The target is the ACT domain-containing protein from Streptosporangiales, and the binder is a nanobody, with each chain numbered straight through from its first residue.

Target: MLAGRLDVAARLERRARSVRGRPGVTVPPPRVMILADASRTATVIEVRAHDRPGLLWRVGQALGSCGLQVRAAQVDTLGAEAVDVFYVVDEEGLPLEDPAALAAVREEVLAALR

Starting nanobody: QVQLQESGGGLVQAGGSLRLSCAVSGSSVSSYTMGWYRQAPGKQREFVASIDRDGYTLYRDSVKGRFTISRDNAKNTVYLQMNSLKPEDTAVYYCNARQRNPDRPGAFKHYWGQGTQVTVSS

Predicted starting complex, target first:
């Protein structure tokens, strides 16, 4: 839960309501990657998963459960696959650099995509 | 219920290599995010590397390019290949299994081995 911290969360909720899954399309399993050199001011997380209603909300909630704030998100679709890139910071507004914490965040986001 | 047993530690000269093993019993290695941590005398335990259930790996910056974590599901074992060892790599190395709590997102349970000593002499 993003606890109403960012206008981005509200935009993600609106987008999730408008997205509709495409029946009959086979997609790869969900993937979550940390893009280590993509930003100096935020941690960048790329999510690839089946494009379905509520996907952005589920990812946002997972990030919030890890104490992260979403500063920006780039939302795209490639065929039936959503390709979303999240720019996140901790509660102090800093990127998450601890690899153990990054591994935990990745695991929570993956769980939300299942 | 999961149990972890490290082996492969020892004394090695700087520039040398060691391969640590972590035998997992009581559960499948593929059910966890597996990792290696280390602790030098007088310092806090620090993250070294992890491999999650889908094979994604993360490394402490100071070991990137020198250390490789891997998993063999058939042998139920996790490895840490350590190359180009430096005296500052001297520590007790611990195998770790991390389990997500589905009822409490953000909460994790950790299981630890007893540790294996790695000593790098100059």
């Amino acid at each position: 839960m993003l606890a109403g911290r960012l206008d981005v969360a509200a935009r993600l909720e609106r987008r999730a309501r408008s997205v509709r899954g495409r029946p009959g399309v086979t997609v790869p399993p969900p993937r979550v990657m940390i893009l280590a050199d993509a930003s100096r001011t935020a941690t960048v997380i790329e999510v690839r998963a089946h494009d379905r209603p509520g996907l952005l909300w589920r990812v946002g909630q997972a990030l919030g459960s890890c104490g992260l704030q979403v500063r920006a998100a780039q939302v795209d679709t490639l065929g039936a696959e959503a390709v979303d890139v999240f720019y996140v910071v901790d509660e102090e507004g800093l990127p998450l650099e601890d690899p153990a914490a990054l591994a935990a965040v990745r695991e929570e986001v993956l769980a939300a995509l299942r | 219920q999961v149990q972890l047993q490290e082996s492969g530690g020892g004394l090695v000269q700087a520039g040398g290599s060691l391969r640590l093993s972590c035998a997992v019993s009581g559960s499948s290695v593929s059910s966890y995010t597996m990792g290696w941590y280390r602790q030098a005398p007088g310092k806090q335990r620090e993250f070294v590397a992890s491999i999650d259930r889908d094979g994604y790996t993360l490394y402490r910056d100071s070991v990137k390019g020198r250390f490789t974590i891997s998993r063999d599901n058939a042998k139920n074992t996790v490895y840490l290949q350590m190359n180009s060892l430096k005296p500052e790599d001297t520590a007790v190395y611990y195998c770790n299994a991390r389990q997500r709590n589905p009822d409490r997102p953000g909460a994790f349970k950790h299981y630890w081995g007893q540790g294996t000593q790695v000593t790098v002499s100059s």

Every structure in this talk, and every verdict on binding, came out of a computer model; none of it was measured at the bench.

## Candidate 1: D52N and R100T

The first candidate carried two substitutions, D52N in CDR2 and R100T in CDR3. Its predicted affinity, set against the starting design, came out far behind, so the baseline stayed put. In the baseline, the nanobody's Asp52 formed a salt bridge with target Arg106, while its Arg100 paired with target Glu108 and lay against Glu107 and Ala111. Neither replacement carries a charge, so losing both salt bridges probably hurt. The model gave no trustworthy placement for the variant, and the two effects can't be separated.

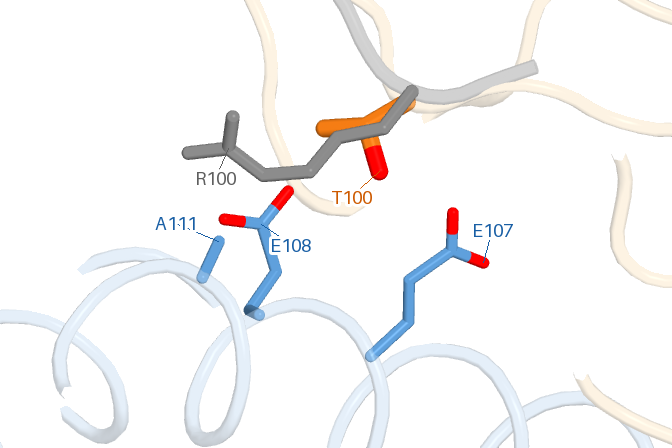
R100T laid onto the earlier pose, near target residues Glu107, Glu108 and Ala111, with the old side chain in gray, the new one in orange and the target in blue. Here and below, any dashes link polar atoms that lie close in one sampled model; the discussion ignores those that don't recur across predictions.

## Candidate 2: V29I, T33I and R53S

So here's the deal with the V29I, T33I, R53S variant: it was predicted to bind the target better, and it became the new baseline. Position 29, in CDR1, had no steady target contact before or after. At 33, also in CDR1, a threonine hydrogen-bonded to target Glu107 gave way to an isoleucine resting on Ala103 and Glu107. At 53, in CDR2, an arginine near the like-charged target Arg114 became a serine hydrogen-bonded to Glu107 and Arg114. Relief of that repulsion and the new greasy contact may both have helped, but the three changes came as a package. Arg98 of the nanobody also shifted, from Ala103 and Ala104 to Ala100.

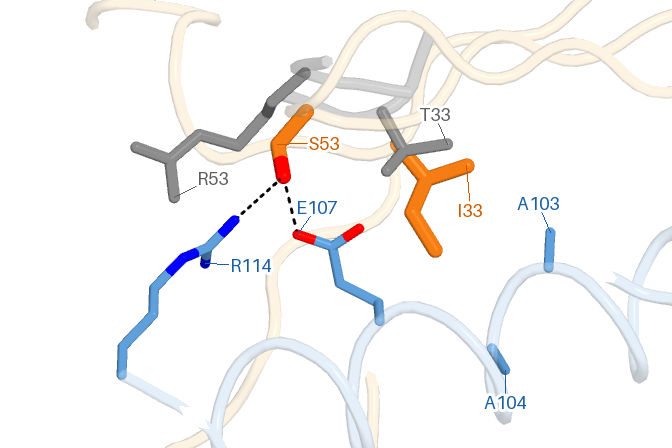
T33I and R53S beside target residues Ala103, Ala104, Glu107 and Arg114.

## Candidate 3: Y56F and R98K

Y56F with R98K was a large predicted loss for binding, and the baseline stayed. Tyr56, in CDR2, had rested on target Met33 and Arg106 while its side chain hydrogen-bonded to the backbone of Ile34. Arg98, in CDR3, had held the backbone of Ala100. Phenylalanine keeps the ring but has no hydroxyl, so it can't make tyrosine's hydrogen bond; that may be part of the trouble. Lysine keeps the positive charge, but its share of the loss is unknown. The variant had no reliable modelled pose.

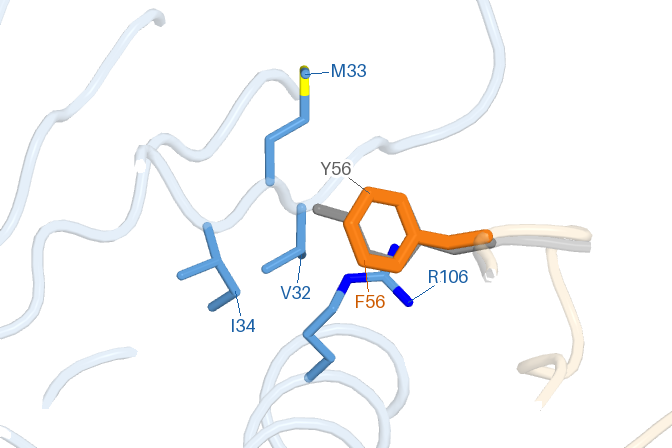
Y56F beside target residues Val32, Met33, Ile34 and Arg106.

## Candidate 4: S53E, L58Y and R98V

The predicted affinity of the S53E, L58Y, R98V variant, set against the baseline, came out far behind, and it was dropped. Ser53 had hydrogen-bonded to target Glu107 and Arg114, Leu58 in CDR2 had sat against Leu102 and Ala103, and Arg98 had held Ala100. A glutamate at 53 would place a negative charge near Glu107, and valine at 98 can't hydrogen-bond through its side chain. Either could have contributed. With three substitutions and no dependable pose, the tyrosine at 58 can't be judged.

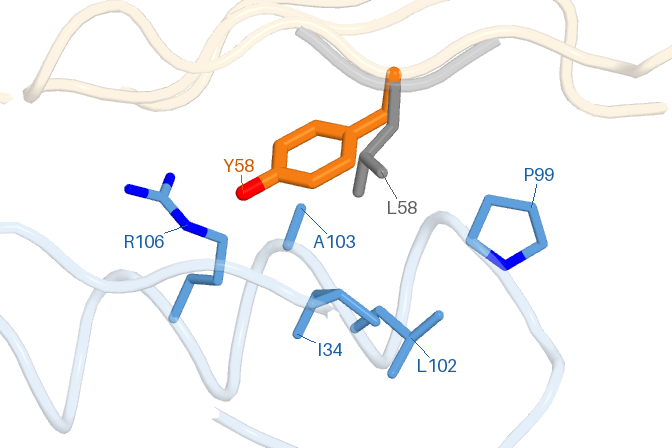
L58Y laid onto the earlier pose, near target residues Ile34, Pro99, Leu102, Ala103 and Arg106.

## Candidate 5: P105S and G106A

So here's the deal with the P105S, G106A variant: it was predicted to bind the target far worse, and the baseline held. Both residues sit in CDR3. Pro105 had only a light touch on target Ser65 and Glu108, but Gly106 used its backbone to hydrogen-bond with Glu108. Proline is stiff and glycine is unusually flexible, so replacing them may have changed the loop's shape. No clear pose emerged to test that idea, or to say which substitution mattered more.

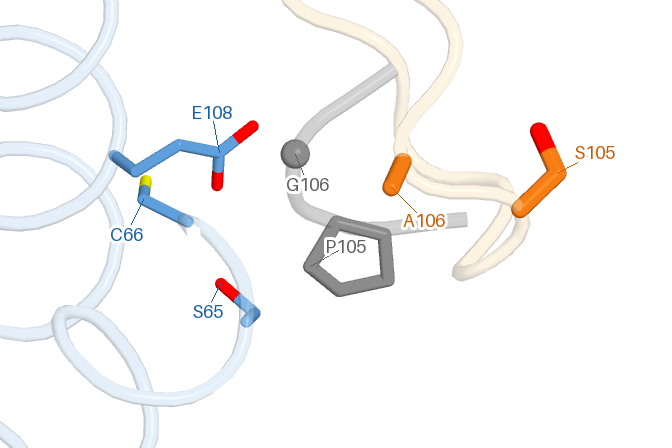
G106A and P105S laid onto the earlier pose, near target residues Ser65, Cys66 and Glu108.

## Candidate 6: S53I and D54E

S53I with D54E was a large predicted loss for binding, and it was not carried forward. Ser53 had its hydrogen bonds to target Glu107 and Arg114; Asp54, next along CDR2, had a salt bridge with Arg106 and lay against Leu110. Isoleucine can't replace serine's side-chain hydrogen bonds, a likely cost. Glutamate keeps the negative charge but is longer, and may not have fitted the same space. The model settled on no convincing pose.

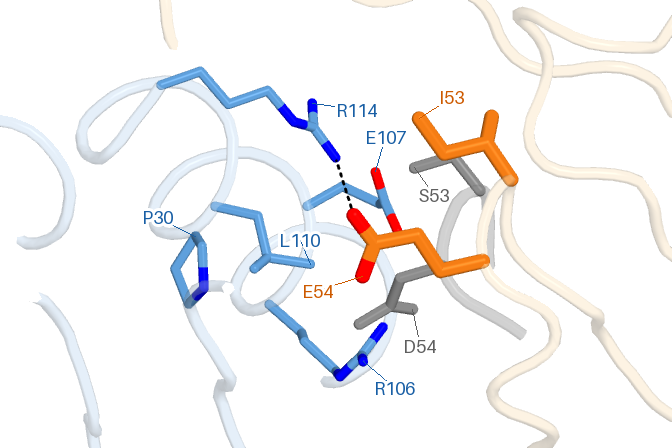
D54E and S53I beside target residues Pro30, Arg106, Glu107, Leu110 and Arg114.

## Candidate 7: Y56S and F108Y

The predicted affinity of the Y56S, F108Y variant, set against the baseline, came out about even, so the baseline was kept. The pose, however, had changed. Ser56 had no steady target contact, where Tyr56 had touched Met33, Arg106 and Ile34. In CDR3, Phe108 had rested on Ala104, Glu107 and Glu108; its tyrosine replacement now lay against Leu96, Asp98 and Ala101 and hydrogen-bonded to Asp98. The new contacts may have offset the lost ones, but this doesn't show that serine would work at 56 in the original pose.

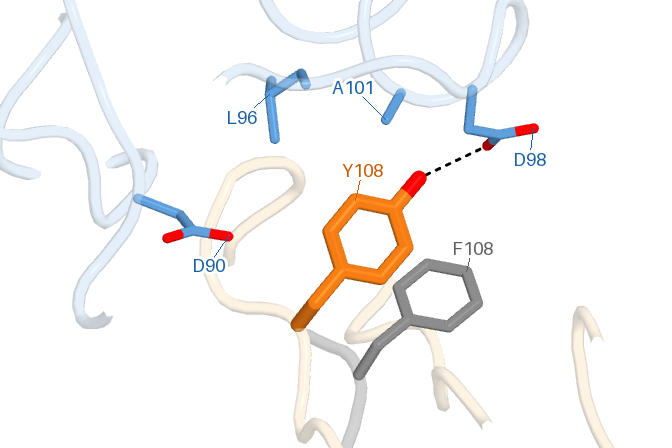
F108Y in the new pose, with the old binder laid onto it, near target residues Asp90, Leu96, Asp98 and Ala101.

## Candidate 8: A107S

So here's the deal with the A107S variant: it was predicted to bind the target about the same, and the baseline did not change. Residue 107, in CDR3, only grazed target Glu108, as alanine and as serine alike. Leu58 gained a contact with Pro99, without a clear change in the verdict. A small side chain swapped for another small one at the edge of the contact probably had little to alter.

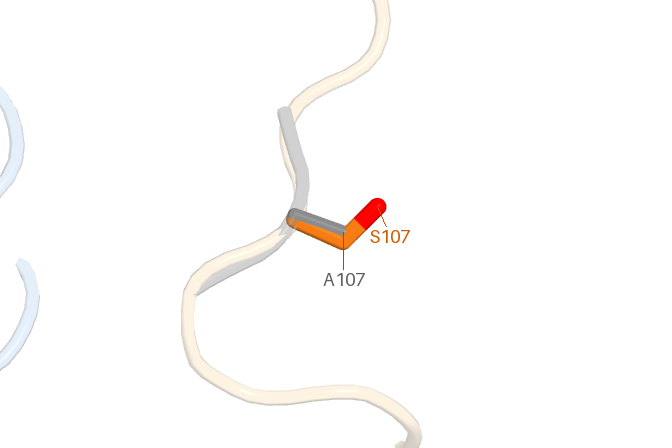
A107S, where no target residue lies close enough to be drawn.

## Candidate 9: I33V and S53D

I33V with S53D was a large predicted loss for binding, and the baseline remained. Ile33 had rested on target Ala103 and Glu107, and Ser53 had hydrogen-bonded to Glu107 and Arg114. Valine is slightly smaller but still greasy. Aspartate would bring a negative charge towards Glu107, so repulsion is a reasonable suspect, though Arg114 nearby could pull the other way. Without a trustworthy pose, the blame can't be divided.

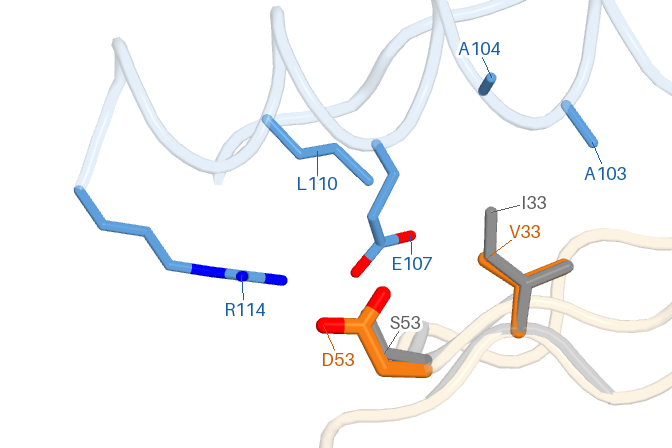
I33V and S53D laid onto the earlier pose, near target residues Ala103, Ala104, Glu107, Leu110 and Arg114.

## Candidate 10: S53R and A107S

The predicted affinity of the S53R, A107S variant, set against the baseline, came out ahead, and both substitutions were carried forward. Arg53 replaced serine's hydrogen bonds with a salt bridge to target Glu107, even though it again sat near the like-charged Arg114. That new pairing probably helped. Residue 107 still only brushed Glu108, and A107S alone had made little difference, so S53R is the likelier source of the gain, unless the two worked together. Arginine had also been the starting residue here, but without the Glu107 salt bridge.

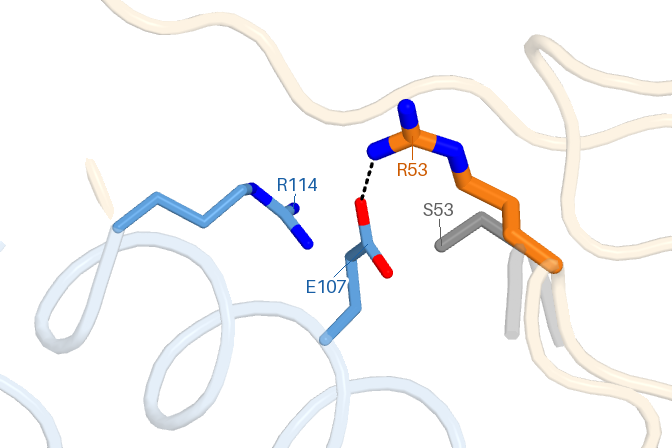
S53R beside target residues Glu107 and Arg114.

## Candidate 11: L58F

So here's the deal with the L58F variant: it was predicted to bind the target better, and it became the baseline. Leu58 had rested on target Pro99, Leu102 and Ala103. Phenylalanine kept those contacts and added Ile34 and Arg106. Its larger, aromatic side chain probably covered more of this greasy patch. That came despite the loss of two contacts elsewhere, Ile33 with Ala103 and Tyr56 with Ile34's side chain.

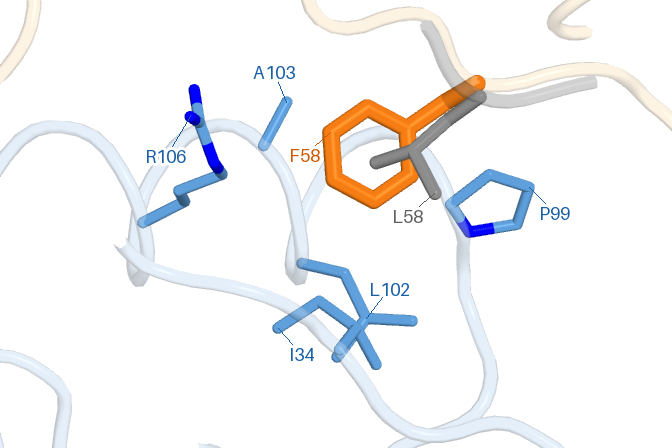
L58F beside target residues Ile34, Pro99, Leu102, Ala103 and Arg106.

## Candidate 12: R98E

R98E was a large predicted loss for binding, and the baseline stood. Arg98 had rested on target Ala100 and hydrogen-bonded to its backbone. Glutamate is shorter and reverses the charge, so it probably couldn't take over that role. This was a single substitution, so the loss belongs to position 98, although no reliable pose shows how it arose.

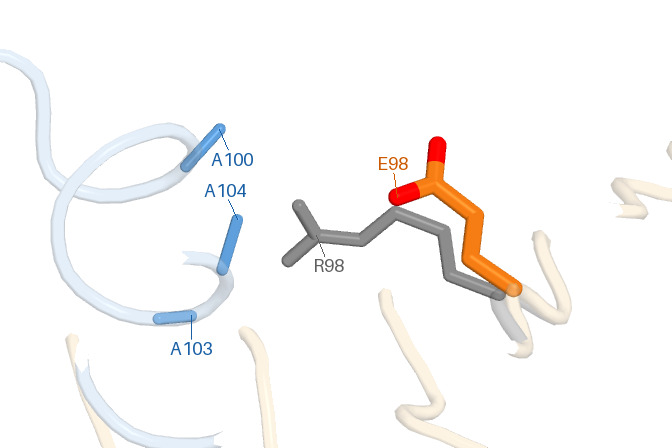
R98E laid onto the earlier pose, near target residues Ala100, Ala103 and Ala104.

## Candidate 13: S50H

The predicted affinity of the S50H variant, set against the baseline, came out far behind, and it was set aside. Ser50, in CDR2, had made only slight contact with target Ala103. Histidine lay against Ala100, but Phe47, a framework residue of the nanobody, lost its own contact there. The bulkier ring probably crowded Phe47 out.

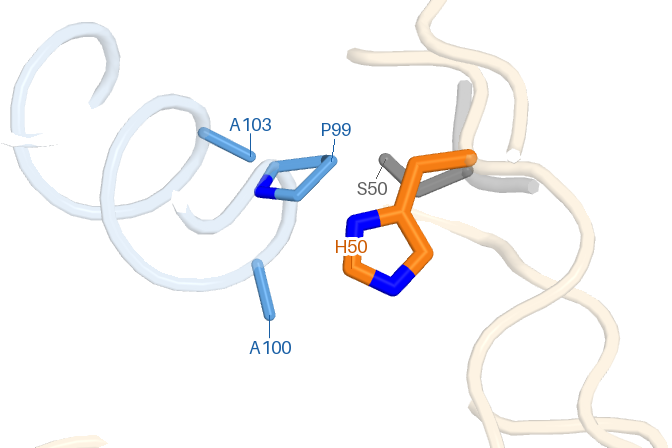
S50H beside target residues Pro99, Ala100 and Ala103.

## Candidate 14: D54N, F58L and R100Y

So here's the deal with the D54N, F58L, R100Y variant: it was predicted to bind the target far worse, and the baseline held. Asp54 had paired with target Arg106, and Arg100 with Glu108; both replacements are uncharged. F58L also undid the substitution that had helped on its own. Lost charge pairing is a likely factor, but the three contributions can't be separated, and no firm pose was found.

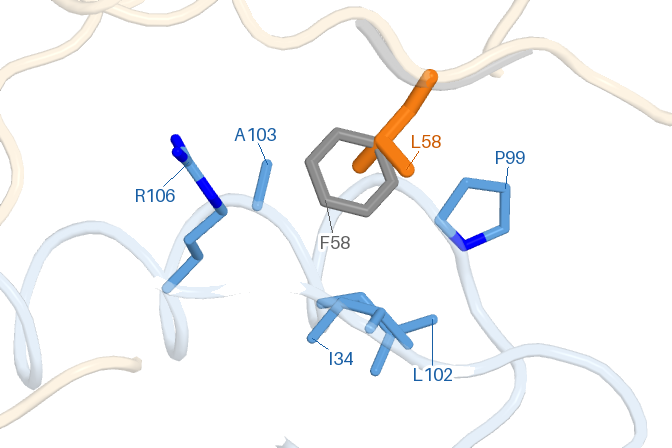
F58L laid onto the earlier pose, near target residues Ile34, Pro99, Leu102, Ala103 and Arg106.

## Candidate 15: F108E

F108E was predicted to be binding-neutral, and the baseline was kept. Phe108 had rested on target Ala104, Glu107 and Glu108. The nanobody's new glutamate kept only Ala104. A negative charge near two target glutamates would be expected to cost something, and the contacts don't explain why the verdict barely moved.

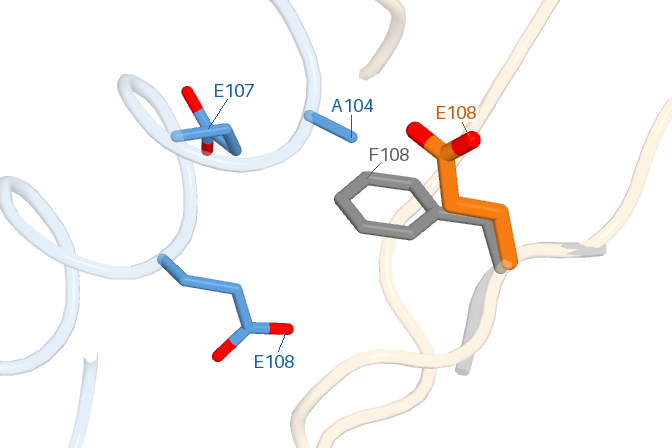
F108E beside target residues Ala104, Glu107 and Glu108.

## Candidate 16: I33E, D54Q and R100M

The predicted affinity of the I33E, D54Q, R100M variant, set against the baseline, came out far behind, and nothing was carried forward. Ile33 had rested on target Glu107, Asp54 had paired with Arg106, and Arg100 had paired with Glu108. The substitutions put a negative charge near Glu107 and removed two charges that had partners, a plausible reason for the loss. The model offered no firm pose, and no single change can be blamed.

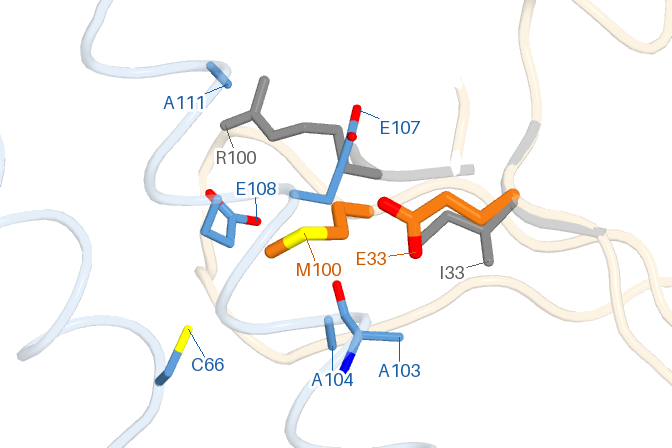
R100M and I33E laid onto the earlier pose, near target residues Cys66, Ala103, Ala104, Glu107, Glu108 and Ala111.

## Candidate 17: Y56I

So here's the deal with the Y56I variant: it was predicted to bind the target far worse, and the baseline stayed. Tyr56 had rested on target Met33 and Arg106 and hydrogen-bonded to Ile34's backbone. Isoleucine is greasy but has neither the aromatic ring nor the hydroxyl, so it probably couldn't replace either contact. No dependable pose came with it.

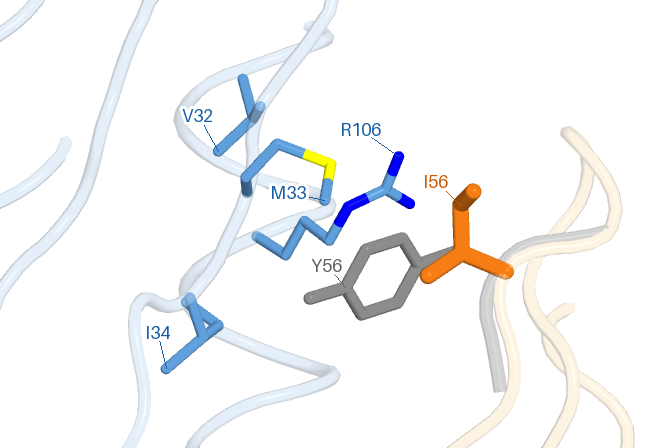
Y56I laid onto the earlier pose, near target residues Val32, Met33, Ile34 and Arg106.

## The design left standing

The best design was the L58F candidate, predicted to bind far better than the start. It differed from the start by V29I, T33I, L58F and A107S; position 53 had gone from arginine to serine and back.

Final nanobody: QVQLQESGGGLVQAGGSLRLSCAVSGSSISSYIMGWYRQAPGKQREFVASIDRDGYTFYRDSVKGRFTISRDNAKNTVYLQMNSLKPEDTAVYYCNARQRNPDRPGSFKHYWGQGTQVTVSS

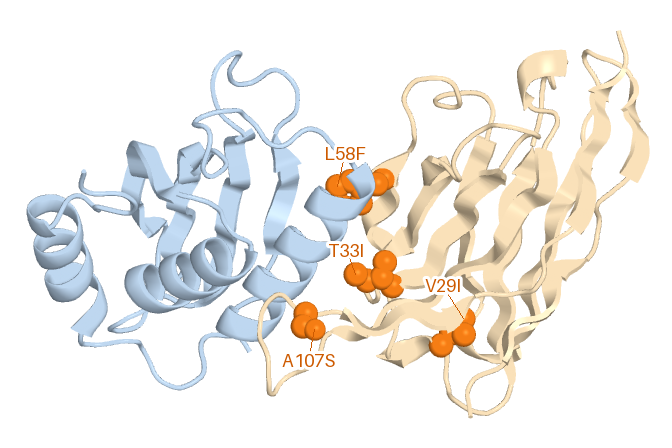
The whole final complex, with the target in pale blue, the nanobody in pale orange and the side chains that differ from the start as orange spheres.

## What this target wants from a binder

The predictions favored a large aromatic side chain at 58, over target Ile34, Pro99, Leu102 and Ala103; phenylalanine's advantage over leucine was shown on its own. They favored tyrosine at 56, where isoleucine alone failed. Serine there broke even only alongside F108Y and in a different pose.

Charge needed matching. Asp52 and Asp54 faced target Arg106, and Arg100 faced Glu108. Every candidate that changed one of them fell far behind, but always with other substitutions, so the case for each is suggestive. At 53, arginine paired with Glu107 looked best in the later background, while acids and isoleucine appeared only in losing combinations. Arg98 looked hard to replace, and glutamate there failed alone.

At 33, isoleucine arrived with a gain, but was never tested by itself. Small Ser50 was favored over histidine, which seemed to crowd Phe47. Pro105 and Gly106 are best left alone together, since only the pair was tested. Positions 107 and 108 were more forgiving: A107S and F108E each changed little.

In short, the predictions favor filling the greasy patch, pairing opposite charges and avoiding bulk at 50. They also advise against placing acids near target Glu107, with some doubt, because F108E was tolerated.